# Nanobody swaps against an alpha/beta hydrolase

The target is an alpha/beta hydrolase from Actinomycetes: MRAARSQVSRFTRVCAYDRPDVRVTGADVSTPRPQPHTVDLDVNDLDAMLTSLGEQKPYVIVAHSYGGLIATLYARTHPQDVAGLVMVDAVTERMTDVASPGAVKNWDASNAQTSPESREGVRLLDAFDKIEAAAPPRAVPAVVLSADKPWRVDLLPPEAKKGEQVTFDDWLESQQRLSEALGAREHITNTDSGHDIYLYQPRMVVDAIRDVVRASS

Starting nanobody, numbered sequentially along its chain: QVQLQESGGGLVAAGGSLRLSCAASGNRVDIPEVGWYRQAPGKERELVASILIDGDVPYADSVKGRFTISRDNAKNTVYLAMASLKPEDTAVYYCAAAKWWPFRPEDFILIWGIYWGQGTQVTVSS

Computed backbone of the complex, before any changes:
């Protein structure tokens, strides 16, 4: 608890990520959406937040984990609003090119069962389908950062290990496919990090953001 | 919205000094990061110096010991003091400000907004 709080506090200072919900004058756009959640509804909420802010477009979007799917769909549906992307160990629809269909189905099911309340009802396969149906993205500067420390398989319940499963090697390959799909300026794989790269290496994440900002027009 | 205006550029002999200013206009703003960037012809824009929200002040290696960034919050102004100028310091210098907003903490989506000034030319003659 204390070590995790200290790491989050340090990242917040460097990146200001952990600031209280931003309040636009006359509006609070941080209110969680009632169930069910789908990636397209999450994109609508993001667009509503950004519209309410009234700040100058376009933006660099920094996305971690599931947030990568939201950022991917947003960039495809609002291409003029995105100046660049920083993908931090991000979930990608490119996994369907890497893992067997059975492994992807089991991953989707496991994710649906273990998702936090804020994302209850989210289905990865539904999100992948919606991204695939959207227009191709506009080319923008991008950096991909990927964990090099695998998730803790020893902490999974036995049921989560049955049948075909997405492996860490599949995850790493999916990260390479994401980098290629984005034409990323850099794919940083020697991160000395687990999934939450911003806790292990907050300066690496900030440096990636600055590189994308510098490269954006 | 934040608007940035640079001033203080010009022509200076090698070894000389200049002080750039960047005035922020609009409302009083809580800007977590401010900085100076430069772009020489045919090159990518590069960071020169910035003041981060936590008080850290990174400098490009090429300018360490010669350039000093400072900020006067009462005047909403950022300064770049440049000393011992070299011909390779010739560039357009841009003031920049960054603000960011989380979408949802649990989703970890951070929106990074960037404001650029119009730039001021610095030319260092040999």
């Amino acid at each position: 608890m204390r070590a995790a709080r200290s790491q989050v506090s340090r990242f917040t200072r460097v990146c200001a990520y952990d600031r209280p919900d931003v309040r636009v004058t006359g509006a609070d756009v941080s209110t969680p959406r009632p169930q069910p959640h789908t990636v397209d509804l999450d994109v609508n909420d993001l667009d509503a937040m950004l519209t309410s802010l009234g700040e100058q477009k376009p933006y660099v979007i920094v996305a971690h984990s599931y947030g990568g799917l939201i950022a991917t769909l947003y960039a495809r549906t609002h291409p003029q609003d995105v100046a660049g992307l920083v993908m931090v160990d991000a979930v990608t629809e490119r996994m369907t090119d890497v893992a067997s269909p059975g492994a992807v189905k089991n991953w989707d099911a496991s994710n649906a069962q273990t998702s936090p309340e804020s994302r209850e009802g989210v289905r990865l396969l539904d999100a992948f389908d919606k991204i695939e149906a959207a227009a191709p993205p506009r080319a923008v500067p991008a950096v991909v950062l990927s964990a090099d420390k695998p998730w803790r398989v020893d902490l999974l319940p036995p049921e989560a290990k049955k049948g075909e499963q997405v492996t860490f090697d599949d995850w790493l390959e999916s990260q390479q496919r994401l980098s290629e799909a984005l034409g990323a300026r850099e794919h940083i794989t020697n991160t000395d990090s687990g999934h939450d790269i911003y806790l292990y290496q907050p300066r690496m994440v900030v440096d990636a953001i600055r590189d994308v900002v510098r490269a954006s027009s | 919205q934040v608007q940035l205006q640079e001033s203080g550029g010009g022509l200076v002999a090698a070894g000389g000094s200049l002080r750039l200013s960047c005035a922020a206009s609009g409302n009083r703003v809580d800007i977590p990061e401010v900085g100076w960037y430069r772009q020489a012809p045919g090159k990518e824009r590069e960071l020169v110096a910035s003041i981060l929200i936590d008080g850290d002040v990174p400098y490009a290696d090429s300018v360490k010991g010669r350039f000093t960034i400072s900020r006067d919050n009462a005047k909403n102004t950022v300064y770049l003091a440049m000393a011992s100028l070299k011909p390779e310091d010739t560039a357009v210098y841009y003031c920049a400000a960054a603000k960011w907003w989380p979408f949802r903490p649990e989703d970890f989506i951070l929106i990074w907004g960037i404001y650029w000034g119009q730039g001021t030319q610095v030319t260092v003659s040999s």

All structures and binding changes here are computed predictions, not measurements.

## The CDR loops and their charged partners

Problem. Binder Asp30, in CDR1, forms a salt bridge with target Arg19. What does Asp30Asn do?

Solution. The variant ranks worse than the starting design, which remains the baseline, the best design so far. No reliable pose emerges, but losing the charge pair is a plausible cost.

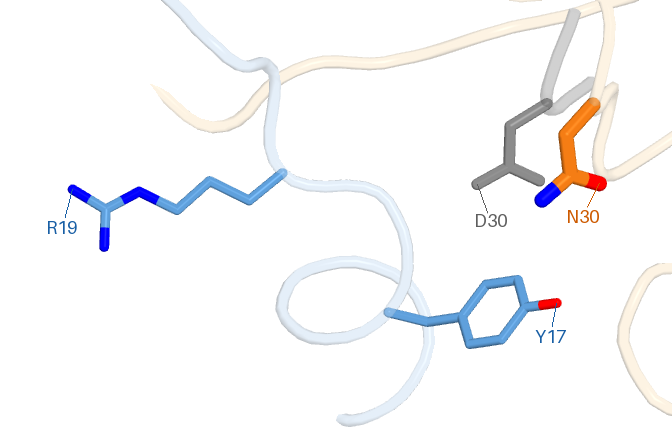
Asp30Asn near target Tyr17 and Arg19, with the old side chain gray, the new one orange and target residues blue. The close-ups each come from a single predicted structure, whose polar contacts are dashed; a bond that most other predictions lack is treated as absent in the text.

Problem. In CDR3, Trp101 touches target Leu53, Glu55 and Tyr59, and Arg104 pairs with target Asp42 and Asp45. CDR2's Pro58 has no lasting contact. How do Pro58Trp, Trp101Arg and Arg104Tyr fare together?

Solution. They score far below the baseline and are dropped. The pose is uncertain, though giving up both aromatic packing and salt bridges could explain the loss.

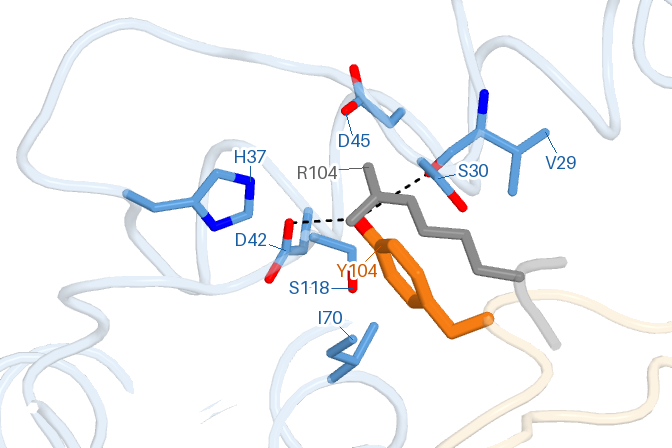
Arg104Tyr near target Asp42 and Asp45.

Problem. Binder Asp56 pairs with target Arg203, Trp101 lies against target Leu53 and Tyr59, and Glu106 hydrogen-bonds to target Ser118. What follows from Asp56Tyr, Trp101Met and Glu106Leu?

Solution. The predicted effect is negative, so the baseline stands. Without a dependable pose, no swap can be singled out.

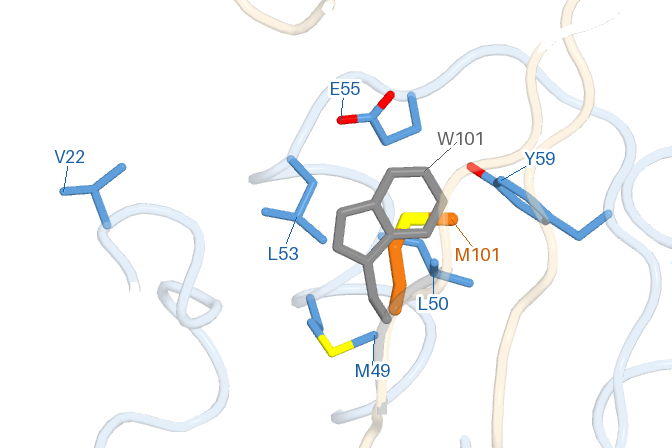
Trp101Met near target Leu53, Glu55 and Tyr59.

Problem. CDR2's Ile53 only grazes target Val14 and its neighbors. What if Ile53Phe joins Asp30Asn and Glu106Gly, which replace the partners of target Arg19 and Ser118?

Solution. This variant ranks better and becomes the baseline. In a shifted pose, Phe53 rests on target Val14 and Val206, while Asn30 and Gly106 make no lasting contact. Since Asp30Asn lost on its own, the gain probably comes from the larger hydrophobic ring, the flexible glycine or both.

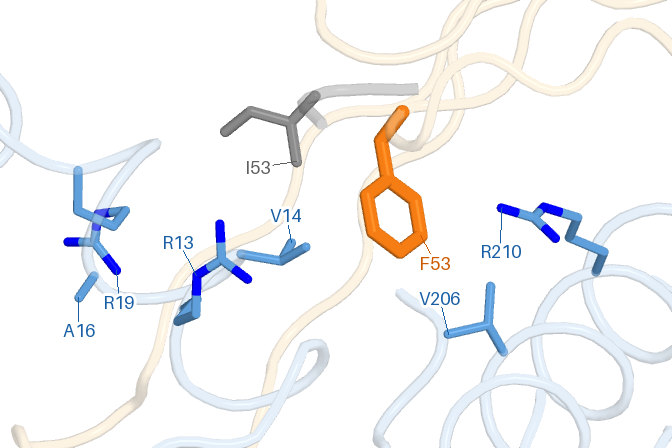
Ile53Phe near target Val14 and Val206.

## CDR3 along the target's strand

Problem. Binder Phe103 touches target Asp45 and Leu46, Arg104 pairs with target Asp42, and Ile111 nestles among target Leu46, Leu50, Tyr59 and Ile61. What do Phe103Val, Arg104Met and Ile111Met do?

Solution. The set is predicted to be very harmful and is discarded. The binder cannot be placed reliably, perhaps because several holds on one target helix change at once.

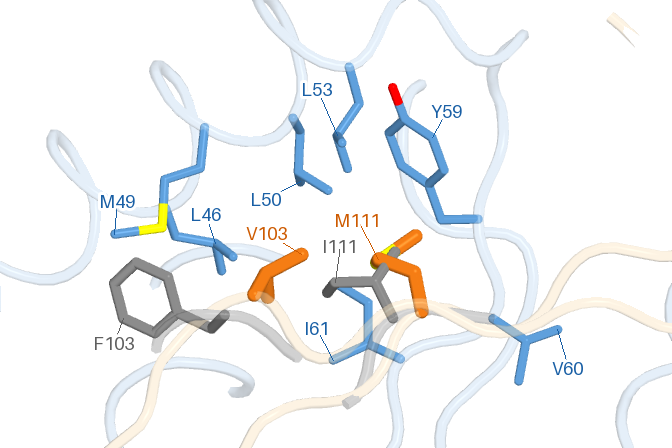
Ile111Met and Phe103Val near target Leu46, Leu50 and Tyr59.

Problem. Binder Phe108, Leu110 and Trp112 form backbone hydrogen bonds with target His64, Val62 and Val60, respectively. How do Phe108Leu, Leu110Met and Trp112Leu compare?

Solution. The variant is predicted to bind more tightly, and all three swaps are kept. The backbone bonds survive, with Met110 against target Phe11 and Leu112 against target Val60. This strand pairing apparently does not need large aromatic side chains.

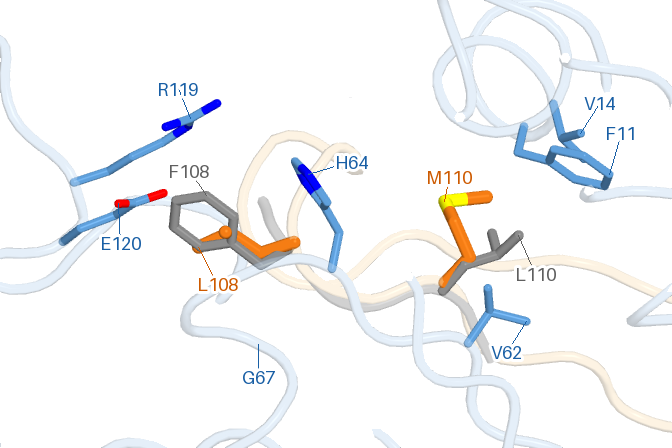
Phe108Leu and Leu110Met near target Phe11, Val62 and His64.

Problem. Binder Arg104 bridges to target Asp42 and Asp45, Pro105 has no stable partner, and Met110 contacts target Phe11 and Val62. What comes of Arg104Gly, Pro105Arg and Met110Leu?

Solution. They rank far worse and are not kept. The pose moves: Gly104 holds nothing, Arg105 touches target Glu117 but approaches the target's positive Arg119, and Leu110 leaves its backbone partner for target Leu46, Leu50 and Ile61. Lost salt bridges and charge repulsion may both contribute.

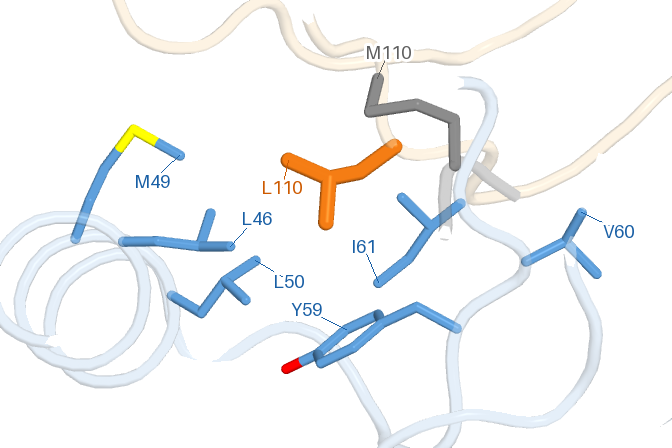
Met110Leu near target Leu46, Leu50 and Ile61, with the old binder laid onto the new pose.

Problem. Binder Pro58 now touches target Arg210, Lys99 pairs with target Glu55, and Met110 rests on target Phe11. What about Pro58Trp, Lys99Arg and Met110Phe?

Solution. The variant scores below the baseline, which stays. Trp58 keeps its partner, Arg99 adds a salt bridge to target Asp18, and Phe110 meets target Cys15 instead of Phe11. These contacts do not clearly explain the loss.

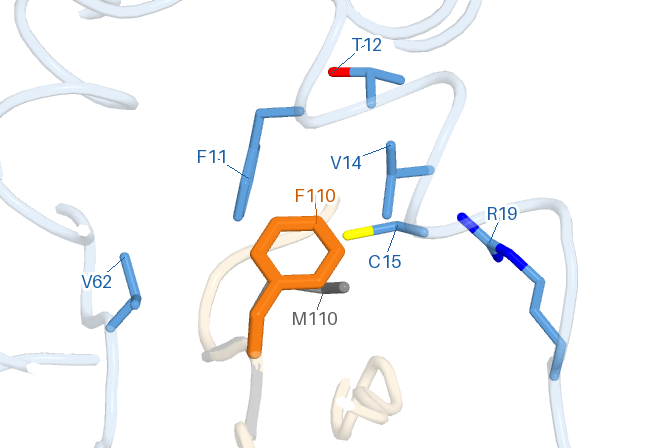
Met110Phe near target Phe11, Cys15 and Val62.

Problem. Binder Leu112 meets target Val60 through both packing and a backbone hydrogen bond. What does Leu112Pro do?

Solution. It is predicted to be harmful, so leucine stays. The pose shifts, and proline touches target Val60, Val62, Ile209 and Val213, but the backbone bond disappears. Proline has no amide hydrogen to donate, and its packing probably cannot make up for the broken pairing.

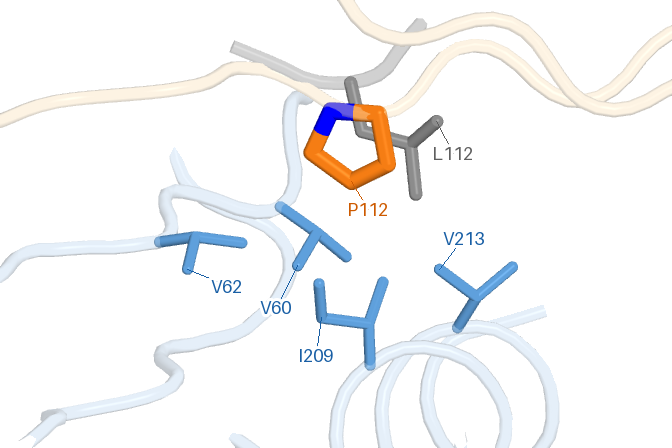
Leu112Pro near target Val60, Val62, Ile209 and Val213.

## The target's N-terminal region

Problem. Binder Arg28 sits near the like-charged target Arg19, Pro32 lacks a regular partner, and Asp54 brushes target Arg10. How do Arg28Leu, Pro32Leu and Asp54Asn fare?

Solution. The predicted effect is positive, giving a new baseline. The pose adjusts, with Leu32 on target Ala16 and Tyr17, Asn54 on that same tyrosine, and Leu28 making no lasting contact. Relieved repulsion and added packing are both plausible causes.

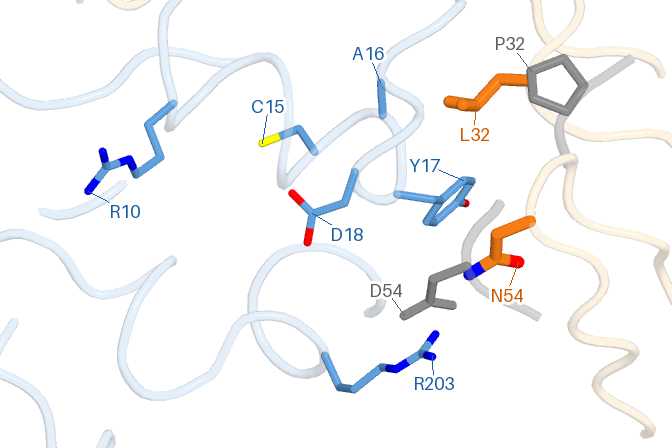
Pro32Leu and Asp54Asn near target Ala16 and Tyr17.

Problem. CDR3's Pro105 scarcely reaches target Gln7. What does Pro105Ser change?

Solution. The swap is predicted to be helpful and is carried forward. Ser105 bonds backbone to backbone with target Ser9, Gly106 gains hydrogen bonds to target Ser9 and Thr12, and Asp107 pairs with target Arg119. Removing the proline ring likely frees the loop's backbone to make these bonds.

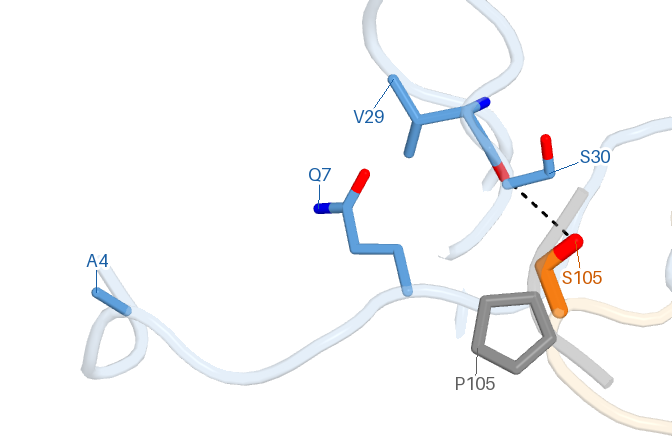
Pro105Ser near target Gln7, Val29 and Ser30.

## The strand and its flanking helices

Problem. Binder Trp101 covers target Met49, Leu53, Glu55 and Tyr59. How does Trp101His compare?

Solution. It ranks worse, leaving the baseline unchanged. Histidine reaches only target Leu53 and Glu55, suggesting that the smaller ring sacrifices useful hydrophobic packing.

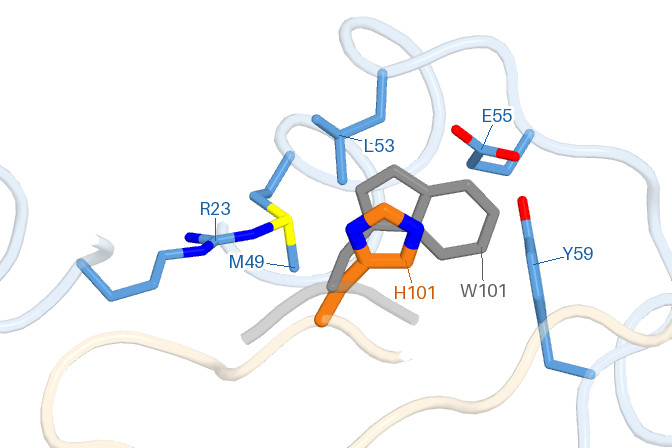
Trp101His near target Met49, Leu53, Glu55 and Tyr59.

Problem. Binder Trp100 lies on target Thr12 and Ala16, Trp101 covers the patch around target Leu53, and Arg104 pairs with target Asp42 and Asp45. What do Trp100Leu, Trp101His and Arg104Gly do?

Solution. This variant is predicted to bind more weakly and is set aside. Leu100 only skims the target, His101 covers less, and Gly104 trades the salt bridges for a backbone hydrogen bond to target Asp28. Any of these smaller side chains could contribute.

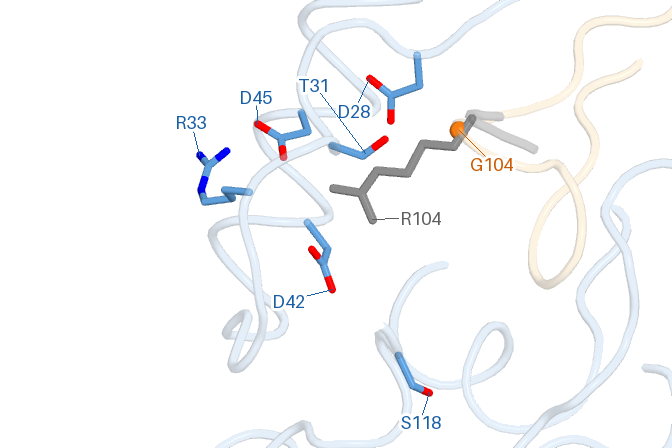
Arg104Gly near target Asp28, Asp42 and Asp45.

Problem. Binder Pro102 grazes target Thr12, Leu108 touches target Tyr66 and Arg119, and Ile111 sits among target Leu46, Leu50, Tyr59 and Ile61. What follows from Pro102Val, Leu108Tyr and Ile111Val?

Solution. The swaps are predicted to be harmless, ranking about level with the baseline, and are not adopted. Val102 gains a backbone bond with target Ala27 and Tyr108 adds target Ser65 and Gly67, while Val111 loses target Leu46 and Ile61. Gains and losses may cancel.

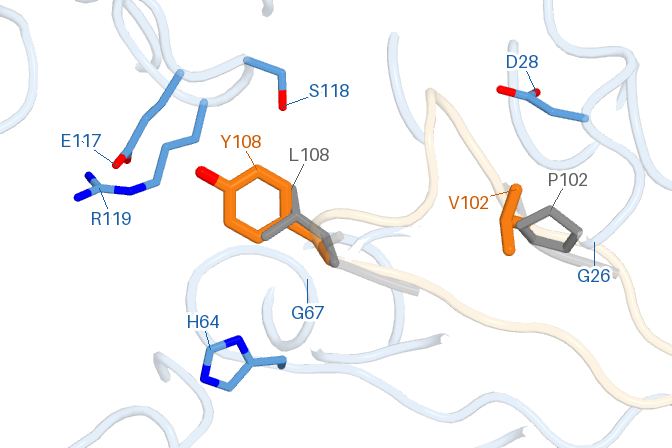
Leu108Tyr and Pro102Val near target Asp28, His64, Gly67 and Arg119.

Problem. Binder Pro58 lightly brushes target Arg210, Trp101 still spans target Met49, Leu53, Glu55 and Tyr59, and Met110 lies against target Thr12, Cys15 and Ala16. How do Pro58Asp, Trp101His and Met110Leu fare?

Solution. They score above the baseline and are kept. Asp58 forms a salt bridge with target Arg214, His101 hydrogen-bonds to target Glu55, and Leu110 contacts target Phe11 and Val62. Trp101His lost alone, so the other swaps probably outweigh its cost or give it a better setting.

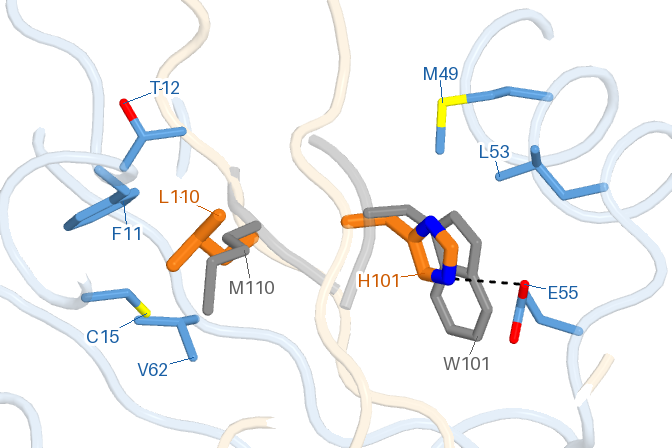
Met110Leu and Trp101His near target Phe11, Glu55 and Val62.

Problem. Binder Leu52 touches target Val206 and Arg210, Trp100 rests on target Thr12 and Cys15, and Leu112 bonds to the backbone of target Val60. What do Leu52Phe, Trp100Phe and Leu112Pro do?

Solution. Their predicted effect is negative, and the baseline holds. In the altered pose, Phe52 keeps its partners, Phe100 moves to target Ala16, and Pro112 and Leu108 lose their backbone bonds to the target's strand. Proline is the likeliest cause, given its earlier result alone.

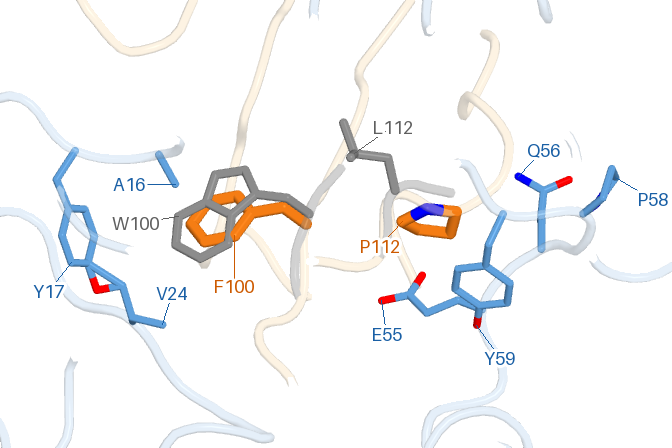
Leu112Pro and Trp100Phe near target Ala16, Glu55 and Tyr59.

## The whole interface

The best design is the variant that adds Pro58Asp, Trp101His and Met110Leu, restoring the original leucine at 110. It also carries Arg28Leu, Asp30Asn, Pro32Leu, Ile53Phe, Asp54Asn, Pro105Ser, Glu106Gly, Phe108Leu and Trp112Leu. It ranks far better than the start, with a confidently predicted interface.

Final nanobody: QVQLQESGGGLVAAGGSLRLSCAASGNLVNILEVGWYRQAPGKERELVASILFNGDVDYADSVKGRFTISRDNAKNTVYLAMASLKPEDTAVYYCAAAKWHPFRSGDLILILGIYWGQGTQVTVSS

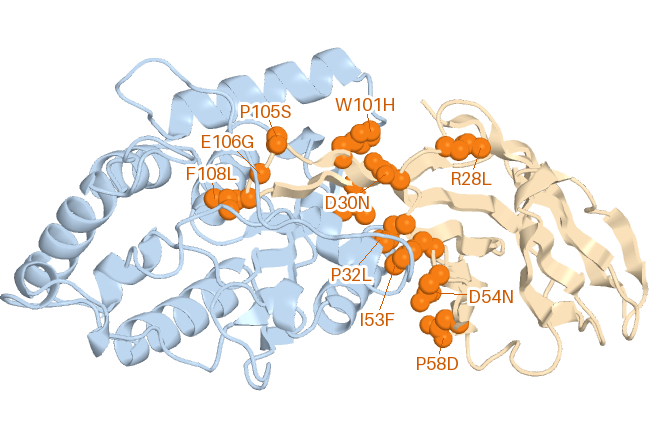
The final complex, with the target pale blue, the binder pale orange and side chains that differ from the start as orange spheres.

The predictions favor a CDR3 whose positions 108, 110 and 112 pair backbone to backbone with target His64, Val62 and Val60. Leucines suit these sites, with isoleucines at 109 and 111 packing against the neighboring helices. Earlier in the loop, the favored design has aromatics at 100 and 103, serine at 105, and Arg104 facing target Asp42 and Asp45. At 101, tryptophan beats histidine in isolation, and histidine succeeds only alongside other swaps.

Outside CDR3, the predictions favor hydrophobic side chains at binder positions 52 and 53, and acidic ones at 33, 56 and 58 facing target Arg203, Arg210 and Arg214, although this evidence comes from contacts and combined swaps. They argue against proline at 105 or 112 and against replacing Arg104: every variant lacking that arginine ranks worse, though none changes it alone.